The target is a cold shock protein from Flavobacteriaceae, one of a family of small proteins that bind single-stranded nucleic acids. Its modelled binding site spans strands bearing aromatic side chains, a short helical stretch and neighbouring loops.

Target sequence: MRTGKVKFFIESKGYGFITDDETGNDIFVHATGLQVEALSEGTRVSYVEEEGRKGKVAAEVAVIED

The binder is a 120-residue nanobody, whose framework carries three variable loops, CDR1, CDR2 and CDR3.

Starting sequence: EVQLVESGGGLVQPGGSLRLSCTTSTSLDDIYVIGWYRQAPGKQRELVASISIGGRKFYADSMKGRFTISRDNARNTVFLEMNNLTTEDTAVYYCNALLQRRRNEYQEYWGQGTQVTVSS

This is the structural model for those sequences.
Amino acid sequence: MRTGKVKFFIESKGYGFITDDETGNDIFVHATGLQVEALSEGTRVSYVEEEGRKGKVAAEVAVIED
Amino acid sequence: EVQLVESGGGLVQPGGSLRLSCTTSTSLDDIYVIGWYRQAPGKQRELVASISIGGRKFYADSMKGRFTISRDNARNTVFLEMNNLTTEDTAVYYCNALLQRRRNEYQEYWGQGTQVTVSS
Repeated sequence: MRTGKVKFFIESKGYGFITDDETGNDIFVHATGLQVEALSEGTRVSYVEEEGRKGKVAAEVAVIED
Repeated sequence: EVQLVESGGGLVQPGGSLRLSCTTSTSLDDIYVIGWYRQAPGKQRELVASISIGGRKFYADSMKGRFTISRDNARNTVFLEMNNLTTEDTAVYYCNALLQRRRNEYQEYWGQGTQVTVSS
């Protein structure tokens, strides 16, 4: 399990990016990978990495409180 | 280039059902997420439902329980079953494919849209 902060999430398009807490790298997230209905910029989240065809994506994304 | 062709739109009475189809020019295995958006007059385009290559599904809150997305990989087709339609569902429905080109790099393709009109 990894943690990060939502960089942005565009509800009308259904996708955005999460910045990983440990690496500082961005990872793509689509609404199909969410366990919540939507994300807001700056929200703290937990997630897992899944293999896409051309790189990893975020899945099982849930909101966390620190 | 990916082409998306929507079909199945039309006029239906309130409470009725429609099934939309979106056929793609490429294998669904090459598409990370494919789904449906809609735009009613005077409103912003909104995500309706999506299905990922891994089979994960998303439904917008207002469509929950009424709409079902599914895919047929052999026919390169994604379906949207719409039930219990109301006049508020009247919109142009667009198919959208999101392809992963590389890590964190995605390309969107859109269909031309199909009109759904719910009217008594």

All structures and outcomes here are computed rather than measured, with binding predicted by evaluating modelled interfaces. Residues are numbered sequentially along each chain, not by an antibody scheme. Each trial makes substitutions in the best binder so far, called the parent sequence, and is compared with it.

Trial 1 changes arginine 103 to leucine in CDR3, and predicted recognition of the target is better. Both residues form a backbone-to-backbone hydrogen bond with target Lys54, but leucine also rests against target Gly55 and Lys56. A neutral, nonpolar side chain plausibly suits this lysine-rich stretch better than another positive charge. Leu103 is carried forward.

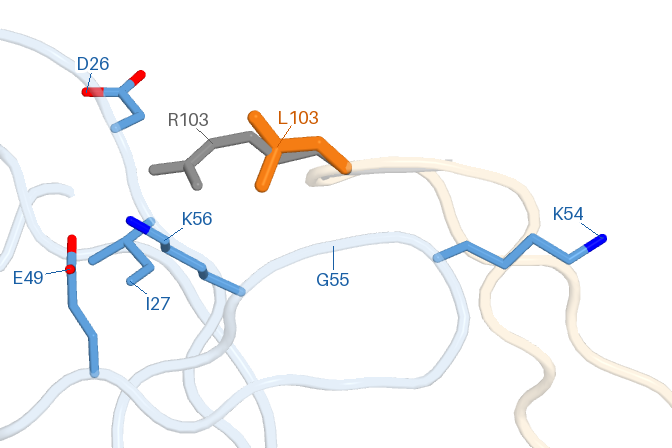
Arginine 103 to leucine, with the old side chain gray, the new one orange and target residues, including Lys54, Gly55 and Lys56, blue. The close-ups each come from a single predicted structure, whose polar contacts are dashed; the text follows the consensus of the predictions, so the two can differ.

Trial 2 changes arginine 102 to aspartate in CDR3, and the variant is predicted to associate far less readily. Arg102 only grazes target Lys54. An acid might seem a good partner for that lysine, but the variant cannot be placed reliably on the target, so contacts offer no explanation. Arg102 stays.

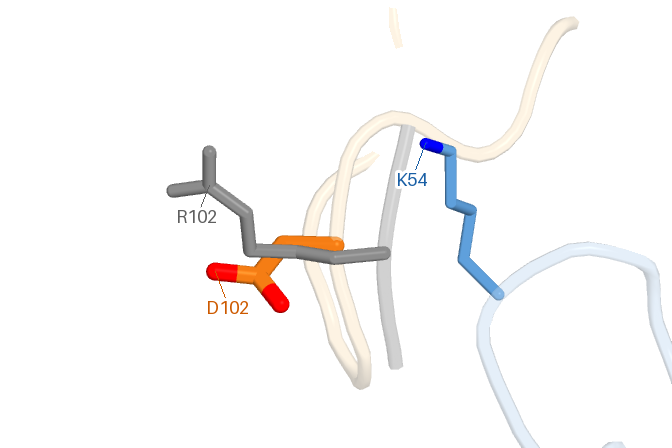
Arginine 102 to aspartate, beside target Lys54.

Trial 3 combines arginine 101 to isoleucine with tyrosine 106 to tryptophan, both in CDR3, and the result is a gain in predicted binding. Position 101 scarcely reaches target Lys54 either way, whereas the larger ring at 106 keeps target Phe28 and adds Val57. In CDR2, Ser52 now meets target Thr32, and Arg56 gains a hydrogen bond to that residue's backbone while losing a salt bridge to target Glu60. Broader nonpolar packing may help, but neither substitution is tested alone. Both are kept.

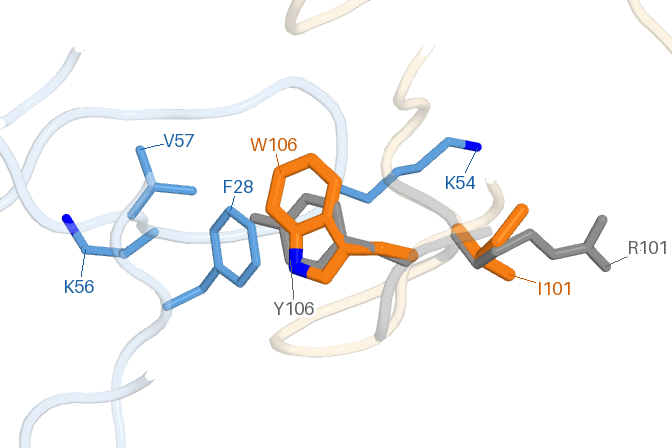
Arginine 101 to isoleucine and tyrosine 106 to tryptophan, with target Phe28, Lys54 and Val57.

Trial 4 changes aspartate 29 to glycine and aspartate 30 to threonine in CDR1, and predicted affinity is roughly maintained. Target Arg53 loses a hydrogen bond from the binder's backbone at 29 and a salt bridge from Asp30. Gly29 hardly touches it, though Thr30 lies against it. These polar links may be worth little, perhaps because water competes for them. The parent sequence stands.

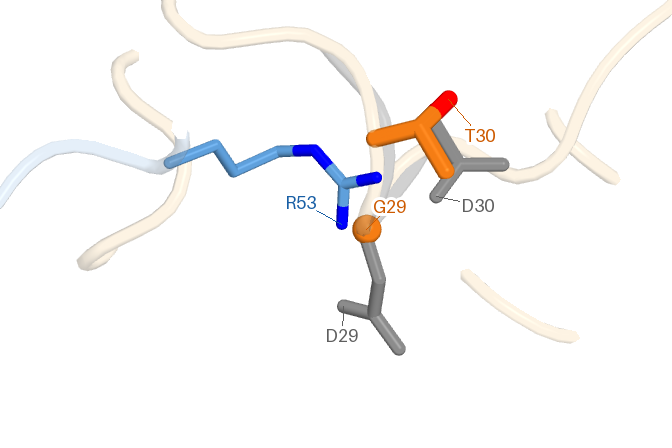
Aspartate 29 to glycine and aspartate 30 to threonine, near target Arg53.

Trial 5, serine 50 to histidine in CDR2, gives a far weaker predicted binder. Serine lightly brushes target His30 and Thr32. Histidine settles against His30, but framework Leu47 loses its backbone hydrogen bond with target Ser12, suggesting that the added bulk disturbs the fit nearby. Ser50 stays.

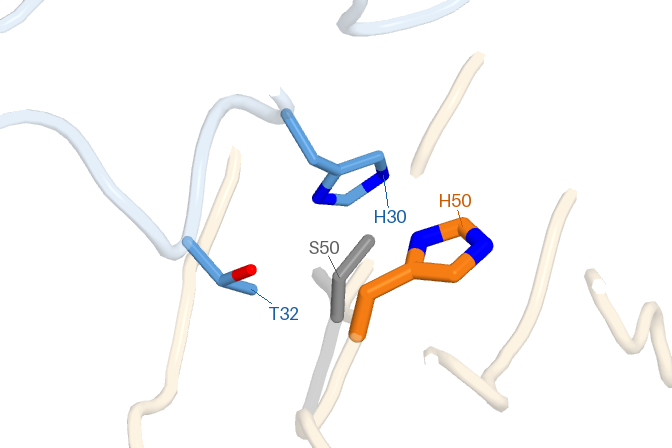
Serine 50 to histidine, with target His30 and Thr32.

Trial 6 changes aspartate 30 to serine, and predicted recognition is essentially intact. The salt bridge to target Arg53 gives way to a glancing contact, which suggests that this charge pair is dispensable. With no gain, the substitution is not adopted.

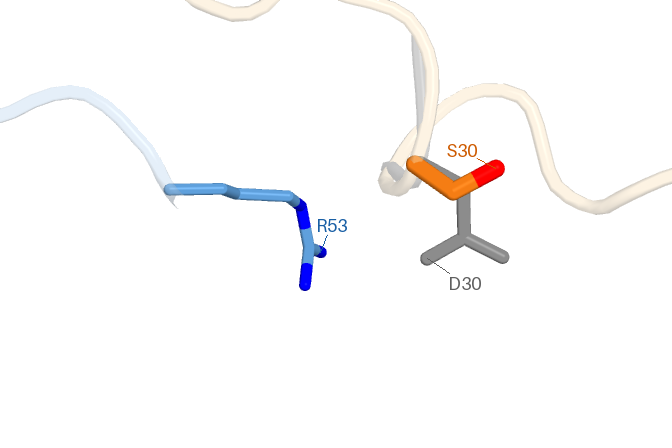
Aspartate 30 to serine, beside target Arg53.

Trial 7 pairs isoleucine 101 to valine with asparagine 104 to tyrosine in CDR3, and the variant is expected to associate much less readily. In the parent sequence, Ile101 just brushes target Lys54, while Asn104 sits on target Phe17 and hydrogen-bonds to the backbone of target Asp26 and Phe28. Tyrosine may be too large to replace that compact amide, but the variant has no dependable pose and either substitution could contribute. Both are dropped.

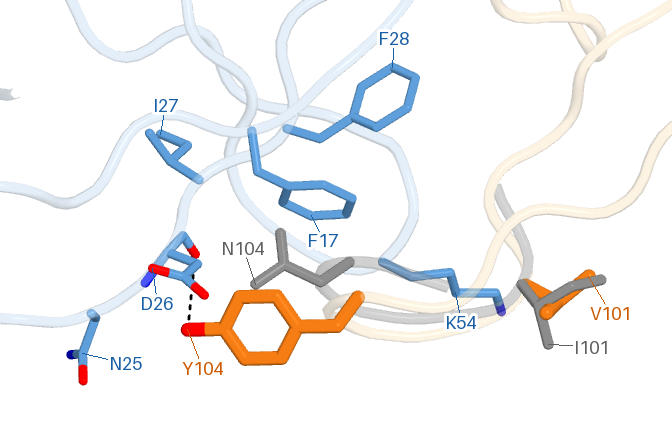
Isoleucine 101 to valine and asparagine 104 to tyrosine, with target Phe17, Asp26, Phe28 and Lys54.

Trial 8 examines leucine 98 to methionine in CDR3, and the result is a gain in computed binding. Leucine contacts target Phe28, and methionine keeps that contact while also reaching target Tyr15. Its longer, flexible chain and polarizable sulfur probably fit these aromatic rings better than branched leucine does. Met98 joins the parent sequence.

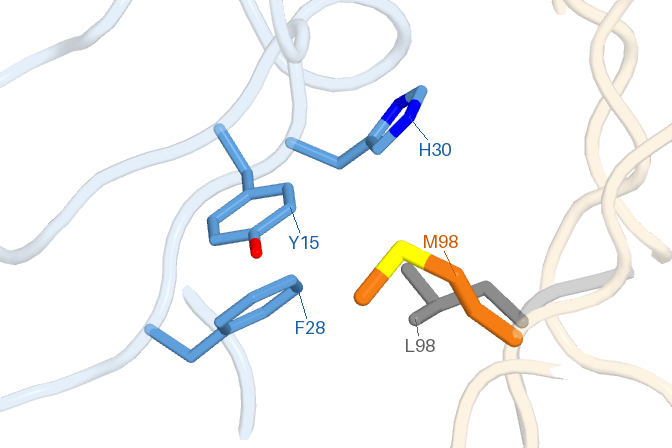
Leucine 98 to methionine, with target Tyr15, Phe28 and His30.

Trial 9 changes tyrosine 32 to arginine in CDR1, and predicted affinity falls sharply. Tyr32 hydrogen-bonds to target Glu50 and leans on target Val57. Arginine could in principle pair with the glutamate, yet no trustworthy pose emerges. The site may need tyrosine's combination of a flat ring and a hydroxyl, and Tyr32 stays.

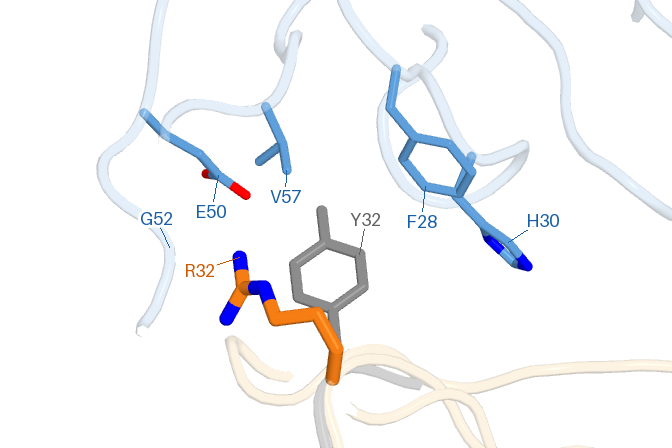
Tyrosine 32 to arginine, with the variant laid onto the earlier design's pose near target Phe28, Glu50 and Val57.

Trial 10 combines aspartate 30 to serine with phenylalanine 58 to leucine, giving a weaker predicted binder. Ser30 has no lasting contact to replace the salt bridge to target Arg53. In CDR2, Phe58 rests on target Ala31 and Thr32, whereas leucine only skims them and their surroundings. The binder shifts: Tyr32 trades target Val57 for Phe17 and Phe28, Val33 reaches target Tyr15, and Asp29 and framework Tyr37 lose hydrogen bonds to the target. Since Ser30 alone is tolerated in an earlier parent sequence, Leu58 is the likelier cause. Neither is kept.

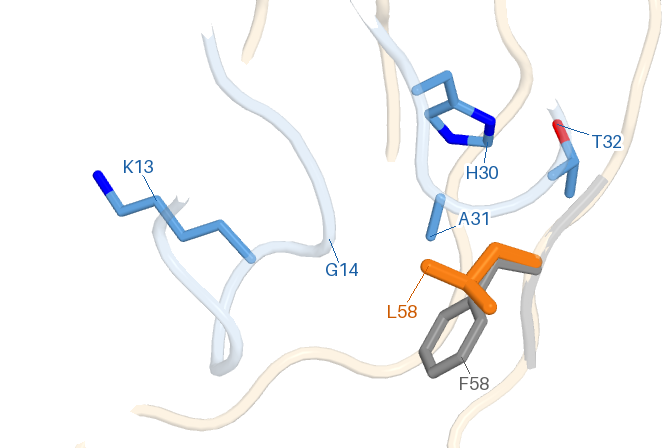
Phenylalanine 58 to leucine, with the old binder laid onto the new pose near target His30, Ala31 and Thr32.

Trial 11 changes phenylalanine 58 to tyrosine, and modelled recognition is about the same. Either ring covers target Ala31 and Thr32, so the hydroxyl appears to add little. Phe58 remains.

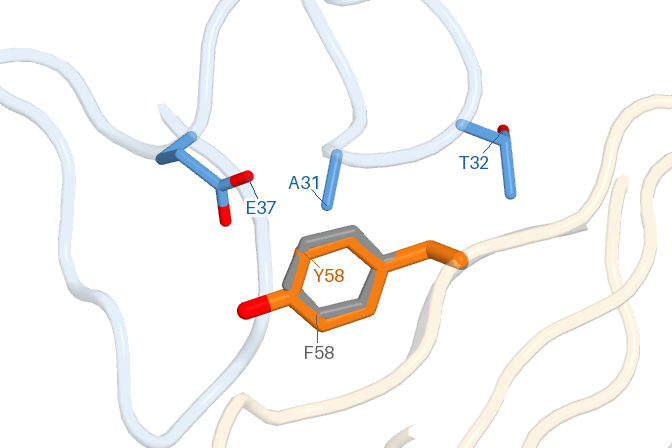
Phenylalanine 58 to tyrosine, with target Ala31, Thr32 and Glu37.

Trial 12 changes asparagine 104 to aspartate, and the variant is predicted to associate far less readily. The position loses its hold on target Phe17, Asp26 and Phe28. Although binder Tyr32 gains target Phe28, Gln100 loses its hydrogen bond to target Arg53, and Leu103 lets go of target Lys54 and Lys56. Aspartate matches asparagine in size, but its side chain cannot donate hydrogen bonds and brings negative charge near target Asp26, which probably unsettles the loop. Asn104 stays.

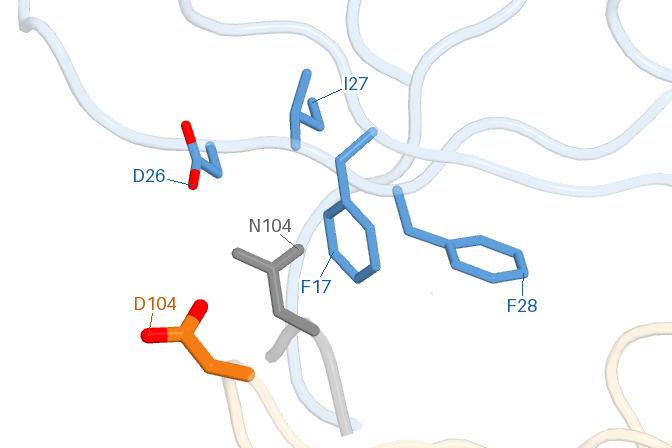
Asparagine 104 to aspartate, with target Phe17, Asp26, Ile27 and Phe28.

Trial 13 examines arginine 56 to alanine with phenylalanine 58 to leucine, and the result is a large loss in predicted binding. Alanine still touches target Thr32 but lacks arginine's hydrogen bond to its backbone and the salt bridge to target Glu50. The binder adopts a different pose, with Leu58 on target His30 instead of Ala31 and Thr32. Together the substitutions seem to loosen CDR2 from the helix, and both are discarded.

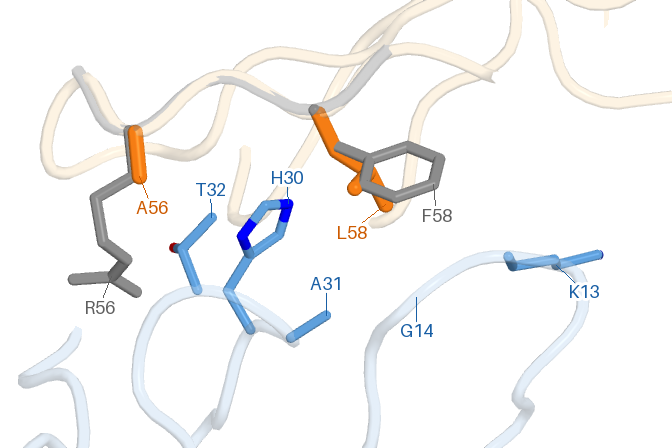
Arginine 56 to alanine and phenylalanine 58 to leucine, with the old binder laid onto the new pose near target His30, Ala31 and Thr32.

Trial 14 changes isoleucine 101 to tyrosine and asparagine 104 to phenylalanine, and computed affinity drops steeply. Ile101 has little contact to lose, while phenylalanine cannot reproduce the hydrogen bonds of the Asn104 amide. Without a credible pose, that explanation is tentative, and the two effects cannot be separated. The parent sequence stands.

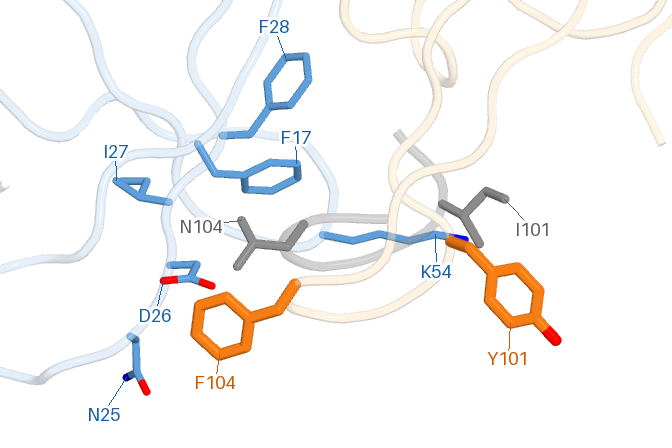
Isoleucine 101 to tyrosine and asparagine 104 to phenylalanine, with target Phe17, Asp26, Phe28 and Lys54.

Trial 15, isoleucine 101 to phenylalanine, gives a much weaker predicted binder. Both side chains merely graze target Lys54, so the contacts do not explain the loss. The result does warn that the ring at 101 could share the blame in trial 14. Ile101 stays.

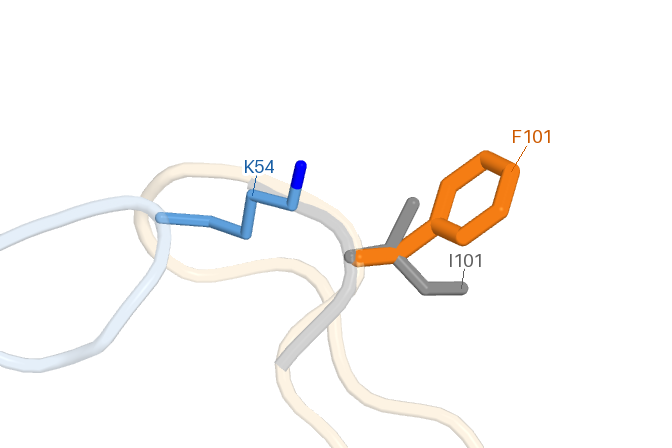
Isoleucine 101 to phenylalanine, beside target Lys54.

Trial 16 pairs serine 52 to asparagine with phenylalanine 58 to leucine, and predicted recognition is far poorer. In the parent sequence, both positions meet target Thr32, and Phe58 also covers Ala31. The variant's placement is uncertain, so crowding at 52 and loss of the ring at 58 are only possible causes. Neither substitution is kept.

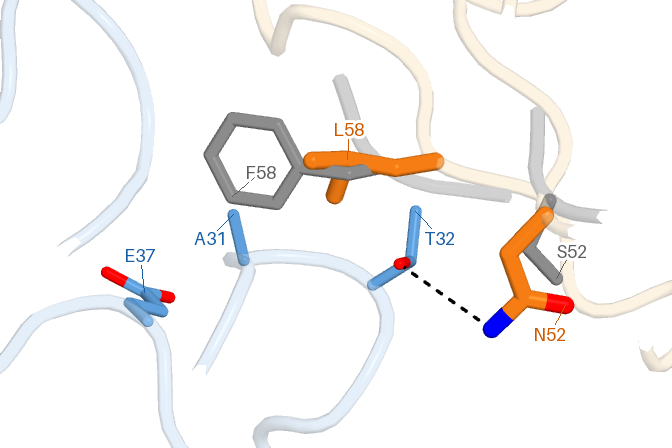
Serine 52 to asparagine and phenylalanine 58 to leucine, with target Ala31, Thr32 and Glu37.

Trial 17 changes arginine 102 to tyrosine, and the variant is expected to associate much less readily. Contact with target Lys54 remains marginal, but neighbouring Leu103 loses its backbone bond to that lysine and its packing against target Gly55 and Lys56. Binder Tyr32 gains target Phe28, apparently too little to offset a disturbed CDR3. Arg102 stays.

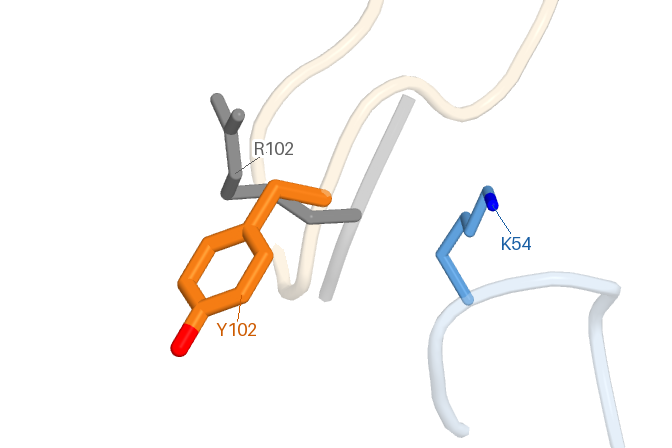
Arginine 102 to tyrosine, beside target Lys54.

Trial 18 examines phenylalanine 58 to tryptophan with arginine 102 to alanine, and predicted binding is about level with the parent sequence. Tryptophan keeps target Ala31 and Thr32, reaches Glu11 and hydrogen-bonds to the backbone of Glu37. Ala102, like arginine, hardly meets target Lys54. Packing against target Lys13 passes from binder Tyr37 to Leu47, and binder Glu108 loses its hydrogen bond to target Tyr15. Gains and losses may cancel, and neither substitution is adopted.

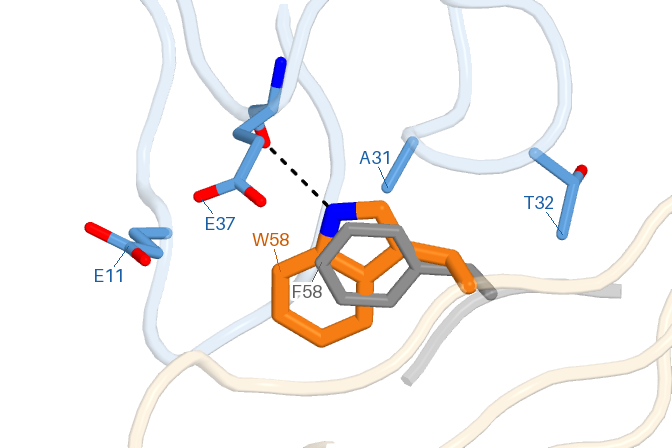
Phenylalanine 58 to tryptophan, with target Glu11, Ala31, Thr32 and Glu37.

The best design overall comes from trial 8 and carries leucine 98 to methionine, arginine 101 to isoleucine, arginine 103 to leucine and tyrosine 106 to tryptophan, all in CDR3. It is predicted to bind far better than the starting design, with moderate confidence in its modelled interface.

Final sequence: EVQLVESGGGLVQPGGSLRLSCTTSTSLDDIYVIGWYRQAPGKQRELVASISIGGRKFYADSMKGRFTISRDNARNTVFLEMNNLTTEDTAVYYCNAMLQIRLNEWQEYWGQGTQVTVSS

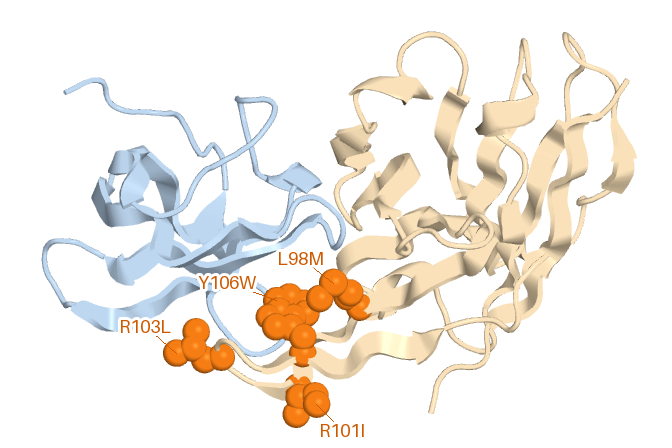
The whole final complex, with the target pale blue, the binder pale orange and side chains that differ from the start as orange spheres.

Against this target, the predictions favor nonpolar packing from CDR3: flexible methionine at 98 against target Tyr15 and Phe28, and leucine at 103 against Gly55 and Lys56. Tryptophan at 106, over target Phe28 and Val57, is favored together with isoleucine at 101. The binder's Asn104 supplies a neutral amide for the target backbone, as does the untested Gln100. Outside CDR3, the predictions favor keeping tyrosine at 32, small serine at 50 and an aromatic ring at 58 against the helix. Ser52 and Arg56 also meet that helix, though neither is tested alone, while the salt bridge from Asp30 appears optional.

The predictions argue against aspartate at 104, arginine at 32, histidine at 50 and, less certainly, rings at 104 and leucine at 58. They also disfavor phenylalanine at 101 and aspartate or tyrosine at 102, so even a loop position that scarcely touches the target is not necessarily free to change.